The target is a ferritin-like diiron domain-containing protein from Planctomycetia.

Target sequence: MRDTIDEASEESFPASDAPAWIRPGNRELALSLSTFHEKENDTVSVQTQQATSHRSEARHGDHDIQTVARDALVAGLNQDLAGEYQAILMYSHYAAKLTGPCRGELRSLFQAEITDELGHAQFLADKIAALGEEPTTQARRVEPADHPREMLQNALAAEKQAIADYGERLRQAEDYGDIGLKVALENQIADETRHKEELERILTGWGMN

Starting minibinder sequence: LTDDQLDFLAWLAENIDEENAEGFSQLLEFLIEIVREAGDDDDESRRVERRLSKIYRAFQKWIAS

The two are predicted to dock like this:
Amino acid sequence: MRDTIDEASEESFPASDAPAWIRPGNRELALSLSTFHEKENDTVSVQTQQATSHRSEARHGDHDIQTVARDALVAGLNQDLAGEYQAILMYSHYAAKLTGPCRGELRSLFQAEITDELGHAQFLADKIAALGEEPTTQARRVEPADHPREMLQNALAAEKQAIADYGERLRQAEDYGDIGLKVALENQIADETRHKEELERILTGWGMN
Amino acid sequence: LTDDQLDFLAWLAENIDEENAEGFSQLLEFLIEIVREAGDDDDESRRVERRLSKIYRAFQKWIAS
């Protein structure tokens, strides 16, 4: 029955009231972030910045610093988003290739990881859009692996990279002055740390000291 | 899977780069398989599976165009 809700003449979005990206949770988060920056897009921000620069040389210096911090933050968030896509695609690819006695347990692990990483990717995409920029749709390259131990080693490396990247993003969020983003990134780090520690426990048992 | 995650997957189906299309198809197939394996008489699971299948069919149509 939900398929018939389309009304046929709507675009690619099934919801007739709003685009798929406007949900109470997503909209509330996006609105919260946007109230910090008074954005609509780079166009609106540029016009506001130009008027401000016209009135003050000190504001011109502050404008350049804020613009540089914002651009660095967005570039970093998009790098993180590409890494989240990589992880999602990697886990699904590895799950398809699993063989041997560990297949069932590892498949369940990869399923759970995909669910968590989808939440992370969605958050990053929503945040980039809230900053008035285009979220990337490109994933980093998935490393091939044929054996479960190698898959787990690659997954662990990806988790460690994500933690390091989010650490750098915390600094960029602080430099930009976005405390709400900083708090959200801390939660993302907690999730990735849990993933990392689980992988470490599995790999420790794989190769006893 | 949450409704927000399904909305995000729908957005990705319309926007993901062509070079990642095969991997994204594998992801959707895997997610559908997982929901079918876990779903029994749970209304939520059936709803999620139908939504994923709609996204998958739309994505396959997009690839073919």
């Amino acid at each position: 029955m939900r398929d018939t809700i389309d009304e046929a003449s709507e675009e690619s979005f099934p919801a007739s009231d709003a685009p798929a990206w406007i949900r109470p949770g997503n909209r509330e988060l996006a609105l919260s972030l946007s109230t910090f920056h008074e954005k609509e897009n780079d166009t609106v921000s540029v016009q506001t910045q130009q008027a401000t620069s016209h009135r003050s040389e000190a504001r011109h210096g502050d404008h350049d610093i804020q613009t540089v911090a914002r651009d660095a933050l967005v570039a970093g968030l998009n790098q993180d988003l590409a890494g989240e896509y990589q992880a999602i695609l990697m886990y699904s690819h590895y799950a398809a290739k699993l063989t041997g006695p560990c297949r069932g347990e590892l498949r369940s692990l990869f399923q759970a990881e995909i669910t968590d990483e989808l939440g992370h990717a969605q958050f990053l995409a929503d945040k980039i859009a809230a900053l008035g920029e285009e979220p990337t749709t490109q994933a980093r390259r998935v490393e091939p692996a044929d054996h479960p131990r190698e898959m787990l080693q690659n997954a662990l490396a990806a988790e460690k990279q994500a933690i390091a990247d989010y650490g750098e993003r915390l600094r960029q969020a602080e430099d930009y002055g976005d405390i709400g983003l900083k708090v959200a990134l801390e939660n993302q780090i907690a999730d990735e740390t849990r993933h990392k520690e689980e992988l470490e426990r599995i790999l420790t048992g794989w190769g006893m000291n | 899977l949450t409704d927000d995650q399904l909305d995000f997957l729908a957005w990705l189906a319309e926007n993901i780069d062509e070079e990642n299309a095969e991997g994204f198809s594998q992801l959707l197939e895997f997610l559908i398989e997982i929901v079918r394996e876990a779903g029994d008489d749970d209304d939520e699971s059936r709803r999620v599976e139908r939504r994923l299948s709609k996204i998958y069919r739309a994505f396959q149509k997009w690839i073919a165009s």

All structures and binding effects described here were computed, and would need experiments to confirm them.

The first mutant carried Leu9→Tyr in binder helix 1, where leucine lay against the target's Leu118. The swap was predicted to destabilize the complex greatly, so the starting design remained the template, the best design so far. Tyrosine still met Leu118, but the binder shifted and lost hydrogen bonds, including one to the backbone of target Thr115. The ring was perhaps too bulky here.

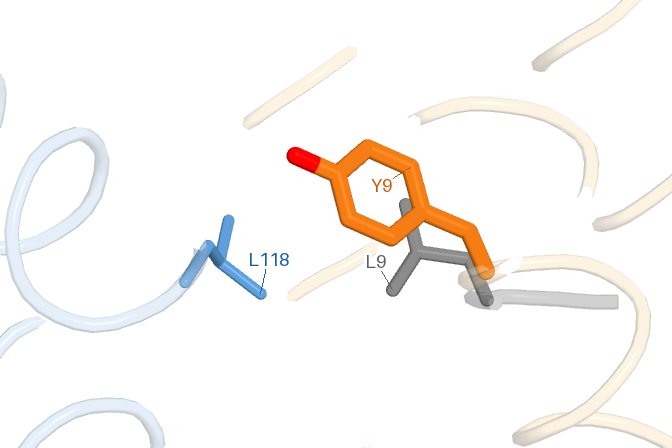
Leu9→Tyr beside target Leu118, with the old side chain in gray, the new one in orange and target residues in blue. These views use one predicted model apiece and draw its polar contacts as dashes; the text goes by what most predictions agree on, which may be fewer bonds.

Glu33→Trp, in helix 2, replaced a glutamate that formed a salt bridge with the target's Arg107. Relative to the template, it was expected to be highly detrimental to binding. Tryptophan only grazed Arg107, and the bridge from binder Glu37 disappeared too. A neutral ring probably could not make up for the lost charge pairing.

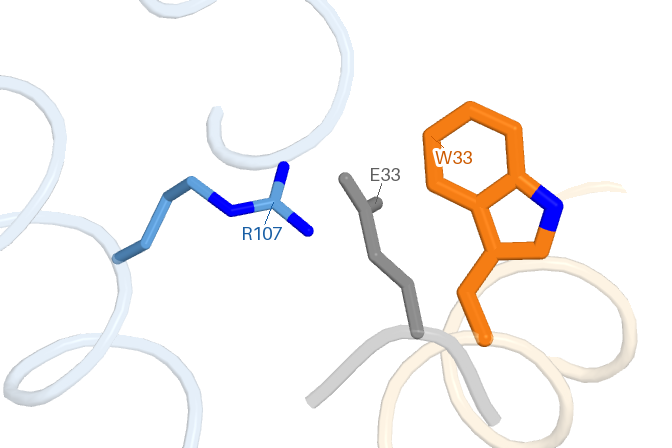
Glu33→Trp beside target Arg107.

Asn20→Phe and Phe30→Ser came together. Asn20, in a binder loop, touched the target's Leu89 and hydrogen-bonded to its Ala139 backbone; Phe30, in helix 2, covered target Ser92, Ala95, Arg107, Gln111 and Ile114. The computed effect on binding was positive, and this mutant became the template. Phe20 rested on target Gln138 and Ala139, Ser30 made little contact, and binder Leu31 reached target Ile114. Removing one ring and adding another may have let the binder settle differently, but neither swap was tested alone.

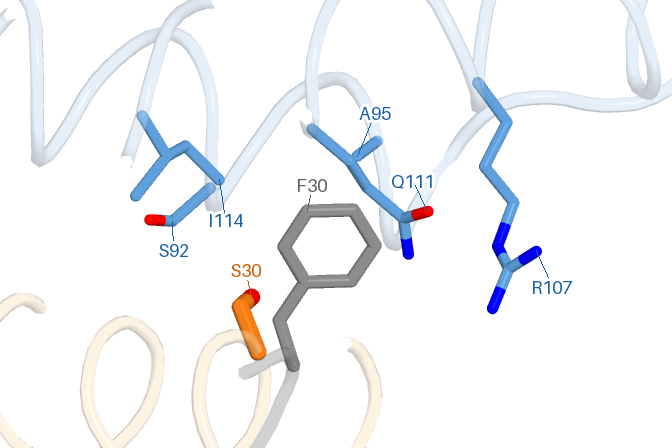
Phe30→Ser with target Ser92, Ala95, Arg107, Gln111 and Ile114.

Glu37→Leu changed the other helix 2 glutamate paired with the target's Arg107. With the template as reference, predicted affinity decreased. Leucine merely brushed target Gln111, and binder Asp17 lost its hold on target Thr137. The likely cost was a salt bridge surrendered for almost no hydrophobic contact.

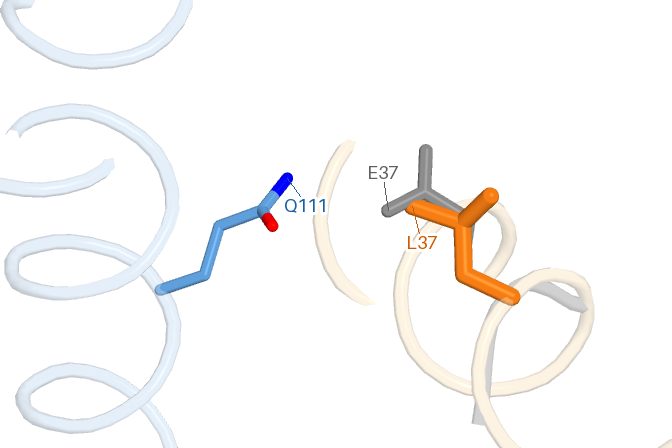
Glu37→Leu near target Gln111, with the old binder laid onto the new pose.

Asp17→Ser was combined with Glu33→Tyr. The binder's loop residue Asp17 hydrogen-bonded to target Thr137 and Gln138, while its Glu33 paired with target Arg107. Modelled target engagement was sharply reduced relative to the template. Serine kept only the Gln138 bond. Tyrosine hydrogen-bonded to Arg107 and touched target Gln111, but binder Glu37 lost its salt bridge. A hydrogen bond may have been a poor substitute for charge, though the loop swap could also have contributed.

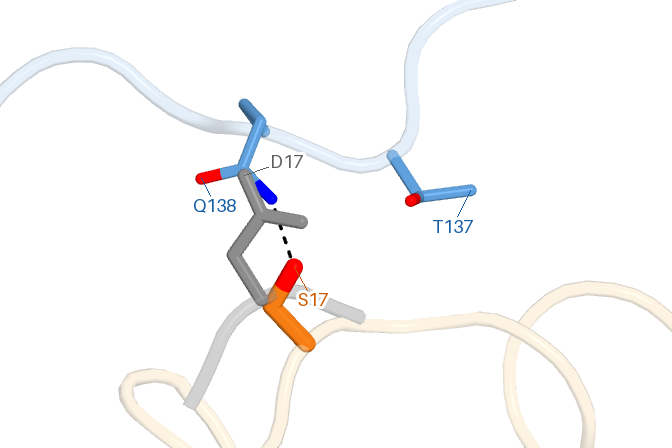
Asp17→Ser with target Thr137 and Gln138.

Asp7→Leu altered a helix 1 residue resting on the target's Pro19. With this swap in place, binding was expected to decrease relative to the template. Leucine left Pro19 and only skimmed target Pro14, Ala18 and Ile22. It apparently found no pocket in which to bury its hydrophobic surface.

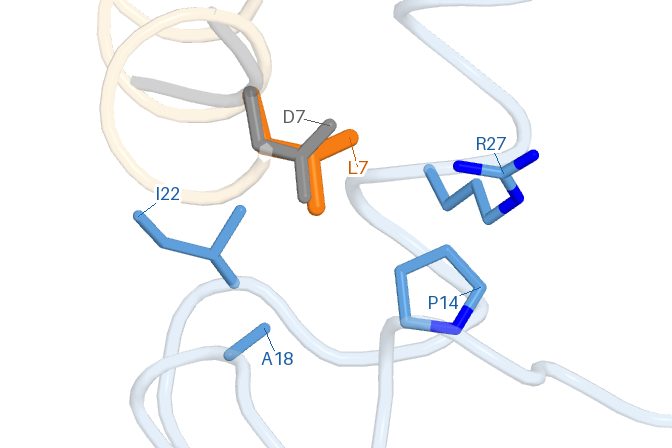
Asp7→Leu with target Pro14, Ala18, Ile22 and Arg27, the old binder superimposed on the new pose.

The next mutant joined Leu12→Phe, at a helix 1 contact with the target's Tyr85, to Arg47→Trp, at a helix 3 position with no lasting target contact. The pair was predicted to destabilize the complex severely. Phe12 kept Tyr85 and reached target Thr137, which binder Asp17 let go; Trp47 found no steady partner. Phenylalanine may have crowded the neighbouring loop, although an effect of tryptophan on the binder itself could not be excluded.

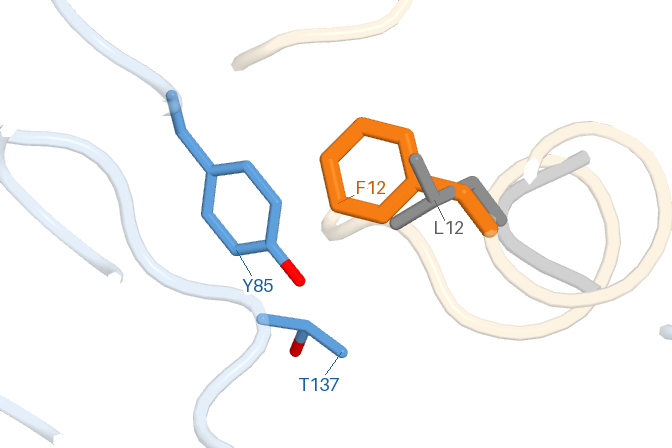
Leu12→Phe with target Tyr85 and Thr137, the old binder superimposed.

Glu37→Arg reversed a charge paired with the target's Arg107, while Glu44→Asp shortened a helix 3 residue outside the interface. Together they were computed to be very detrimental to binding compared with the template. Arg37 lost the salt bridge and scarcely met target Gln111, and Asp44 remained uninvolved. Repulsion between the arginines was a plausible cause, though the swaps were not separated.

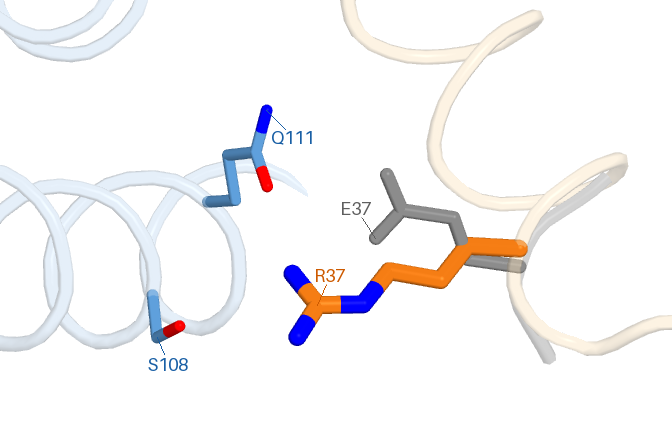
Glu37→Arg with target Ser108 and Gln111, the old binder superimposed.

Glu33→Phe put another ring in place of a glutamate bridging to the target's Arg107. Its predicted effect on binding was strongly negative. Phenylalanine lay against Arg107, while binder Leu31 and Ile34 came away from target Ile114. As with tryptophan and tyrosine, the inference was that this position needed negative charge more than aromatic surface.

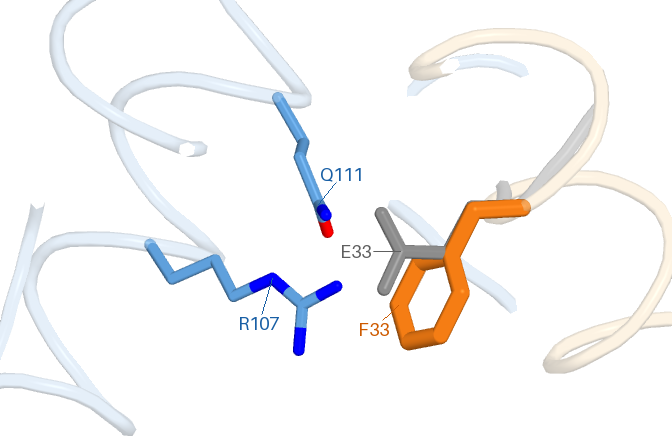
Glu33→Phe with target Arg107 and Gln111, the old binder superimposed.

Gln5→Val changed a helix 1 residue in light contact with the target's Thr115, Leu118, Gly119 and Gln122. Computed affinity fell far below the template's. Valine settled on Leu118, but binder Leu9 lost that same partner, and binder Trp11 parted from target Ile22. Valine branches close to the backbone and suits helices poorly, so it may have disturbed how helix 1 sat.

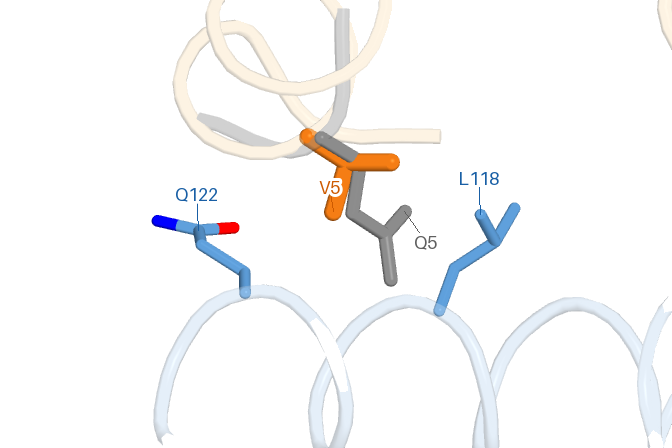
Gln5→Val with target Leu118 and Gln122, the old binder superimposed.

Gly23→Gln added a side chain in helix 2, where glycine hardly reached the target's Leu89. Predicted target engagement improved, and this mutant became the template. Glutamine lay against target Leu89 and His93. Binder Phe20 also gained Leu89, and binder Trp11 and Asn15 closed onto target Pro135 and Thr137, although binder Asp17 lost its hydrogen bonds to the target. Glutamine probably filled an empty space, and replacing flexible glycine may have steadied the helix.

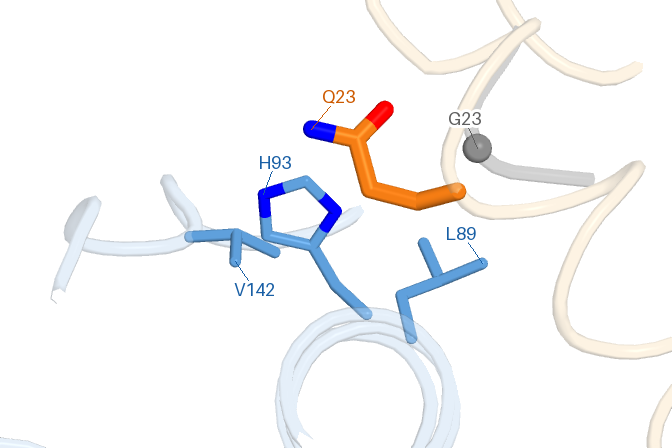
Gly23→Gln with target Leu89, His93 and Val142.

Leu27→Val and Glu37→Leu were paired in helix 2, where the old residues met the target's Ile88 and Arg107, respectively. With both in place, binding was expected to drop steeply relative to the template. Val27 touched target Ile88 and Leu89, but the position 37 salt bridge vanished, and binder Gln23 and Gln26 no longer nestled against target His93. Glu37→Leu had been unfavorable on the earlier template, so it probably explained part of the loss; valine's share remained uncertain.

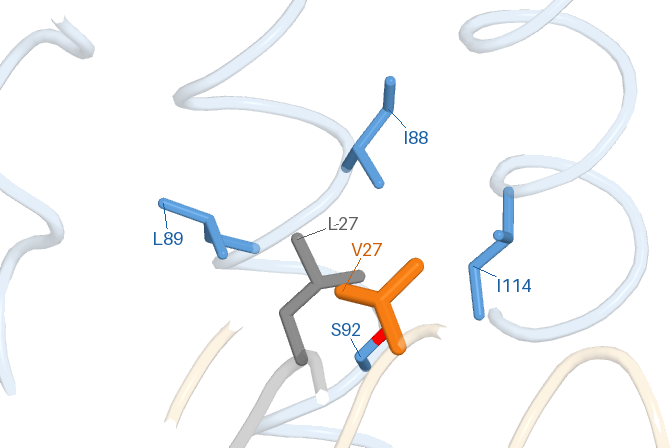
Leu27→Val with target Ile88, Leu89, Ser92 and Ile114.

Phe8→Trp enlarged a helix 1 ring seated among the target's Trp21, Tyr85, Leu118, Ala121, Gln122 and Ala125. The swap destabilized the modelled complex. The binder stayed in place and tryptophan kept these neighbours except Trp21, while binder Leu9 lost target Leu118. The larger ring seemingly fitted this pocket less well.

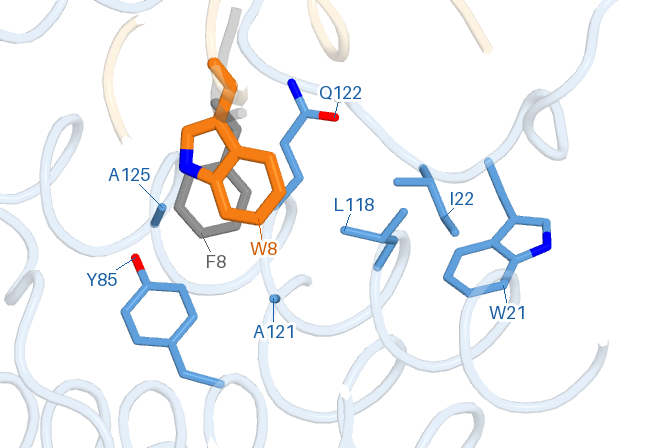
Phe8→Trp with target Trp21, Ile22, Tyr85, Leu118, Ala121, Gln122 and Ala125.

Gln5→Asp came with Ile34→Val. Binder Gln5 skirted the target's Leu118, Gly119 and Gln122, and Ile34, in binder helix 2, leaned on target Gln111 and Thr115. The combination was predicted to be highly detrimental to binding relative to the template. Asp5 made only faint contacts, Val34 lost Thr115, and binder Gln23 slipped off target His93. Both replacements are shorter and less favorable in a helix, so either could have loosened the fit.

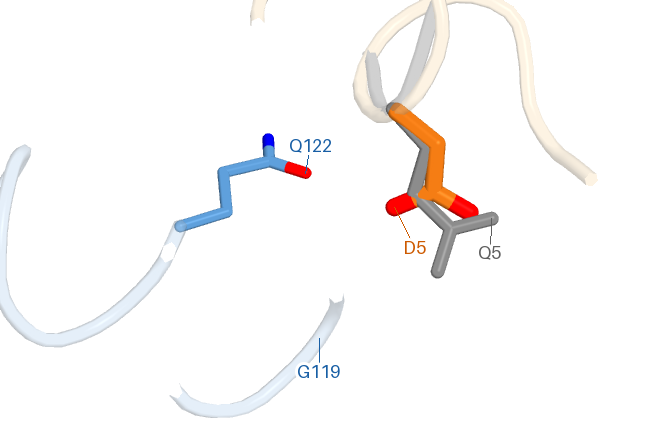
Gln5→Asp with target Gly119 and Gln122, the old binder superimposed.

Phe8→Leu removed the ring from the pocket that included the target's Trp21, Tyr85 and Leu118. The computed effect on binding was about neutral, and the template was kept. Leucine retained only target Ala121 and Gln122. As the binder shifted, its Gln5 met target Leu118, and its Asp4 met target Gln122 while approaching the like-charged target Asp126. These contacts did not fully explain why the smaller residue was tolerated.

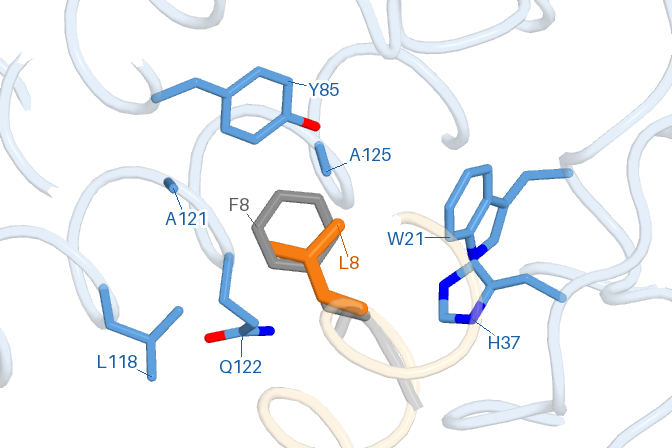
Phe8→Leu with target Trp21, His37, Tyr85, Leu118, Ala121, Gln122 and Ala125, the old binder superimposed.

Asp4→Lys reversed a charge early in helix 1, where aspartate just brushed the target's Gln122. Predicted affinity was roughly maintained, and the swap was not carried forward. Lysine lay along Gln122 and formed a salt bridge with target Asp126. At the edge of an interface, competition from water may leave such a pair little net benefit.

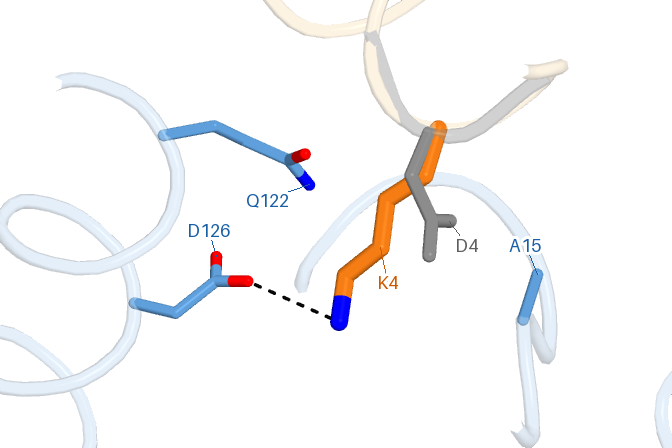
Asp4→Lys with target Ala15, Gln122 and Asp126, the old binder superimposed.

Asn15→Asp was made alongside Ser30→Asp. Asn15, in binder helix 1, touched the target's Thr137 and hydrogen-bonded to it through its own backbone; binder Ser30 sat loosely by target Ser92, Gln111 and Ile114. Modelled target engagement was greatly reduced relative to the template. Asp15 preserved its contacts and Asp30 hydrogen-bonded to Ser92, but binder Gln26 lost its close fit against target Ser92 and His93. Placing a charge near hydrophobic Ile114 may have cost more than the new bond repaid, though neither swap was isolated.

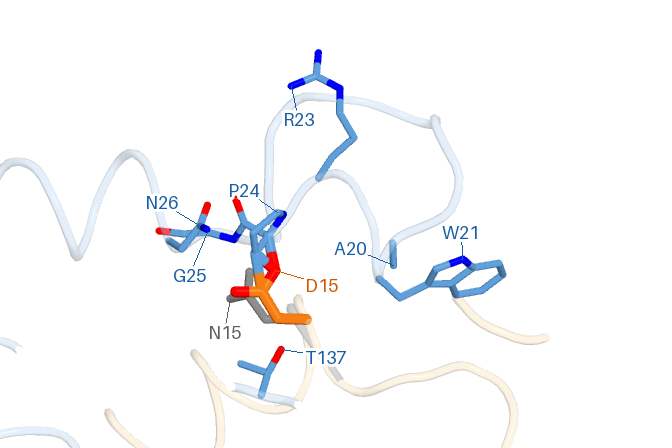
Asn15→Asp with target residues including Trp21, Arg23 and Thr137, the old binder superimposed.

The best design overall carried Asn20→Phe, Gly23→Gln and Phe30→Ser. It was predicted to bind better than the starting design, and its interface was modelled with confidence.

Final sequence: LTDDQLDFLAWLAENIDEEFAEQFSQLLESLIEIVREAGDDDDESRRVERRLSKIYRAFQKWIAS

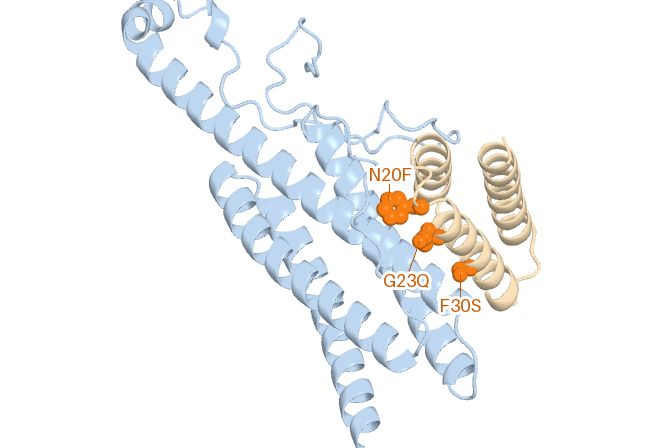
The whole final complex, with the target in pale blue, the binder in pale orange and the side chains that differ from the start as orange spheres.

The predictions favored a hydrophobic face on binder helix 1: Phe8 in the pocket around target Tyr85 and Ala121, Leu9 on target Leu118, Trp11 against target Trp21, Pro135 and Thr137, and Leu12 on target Tyr85. Leucine was tolerated at position 8, and either aspartate or lysine at position 4. In the binder's loop and helix 2, they favored Phe20 together with a small Ser30, and glutamine over glycine at position 23, facing target Leu89 and His93. The binder's Asn15 and Gln26 supplied hydrogen bonds, while its Phe24, Leu27, Leu31 and Ile34 added hydrophobic contact. The most consistent preference was for glutamate at binder positions 33 and 37, opposite the target's Arg107.

The predictions argued against giving up either of those negative charges, against larger aromatics at binder positions 8 and 9, and against valine at 5 or leucine at 7. Phenylalanine at 12, serine at 17, valine at 27 or 34, and aspartate at 5, 15 or 30 appeared only in unfavorable double mutants, so the case against each was less certain.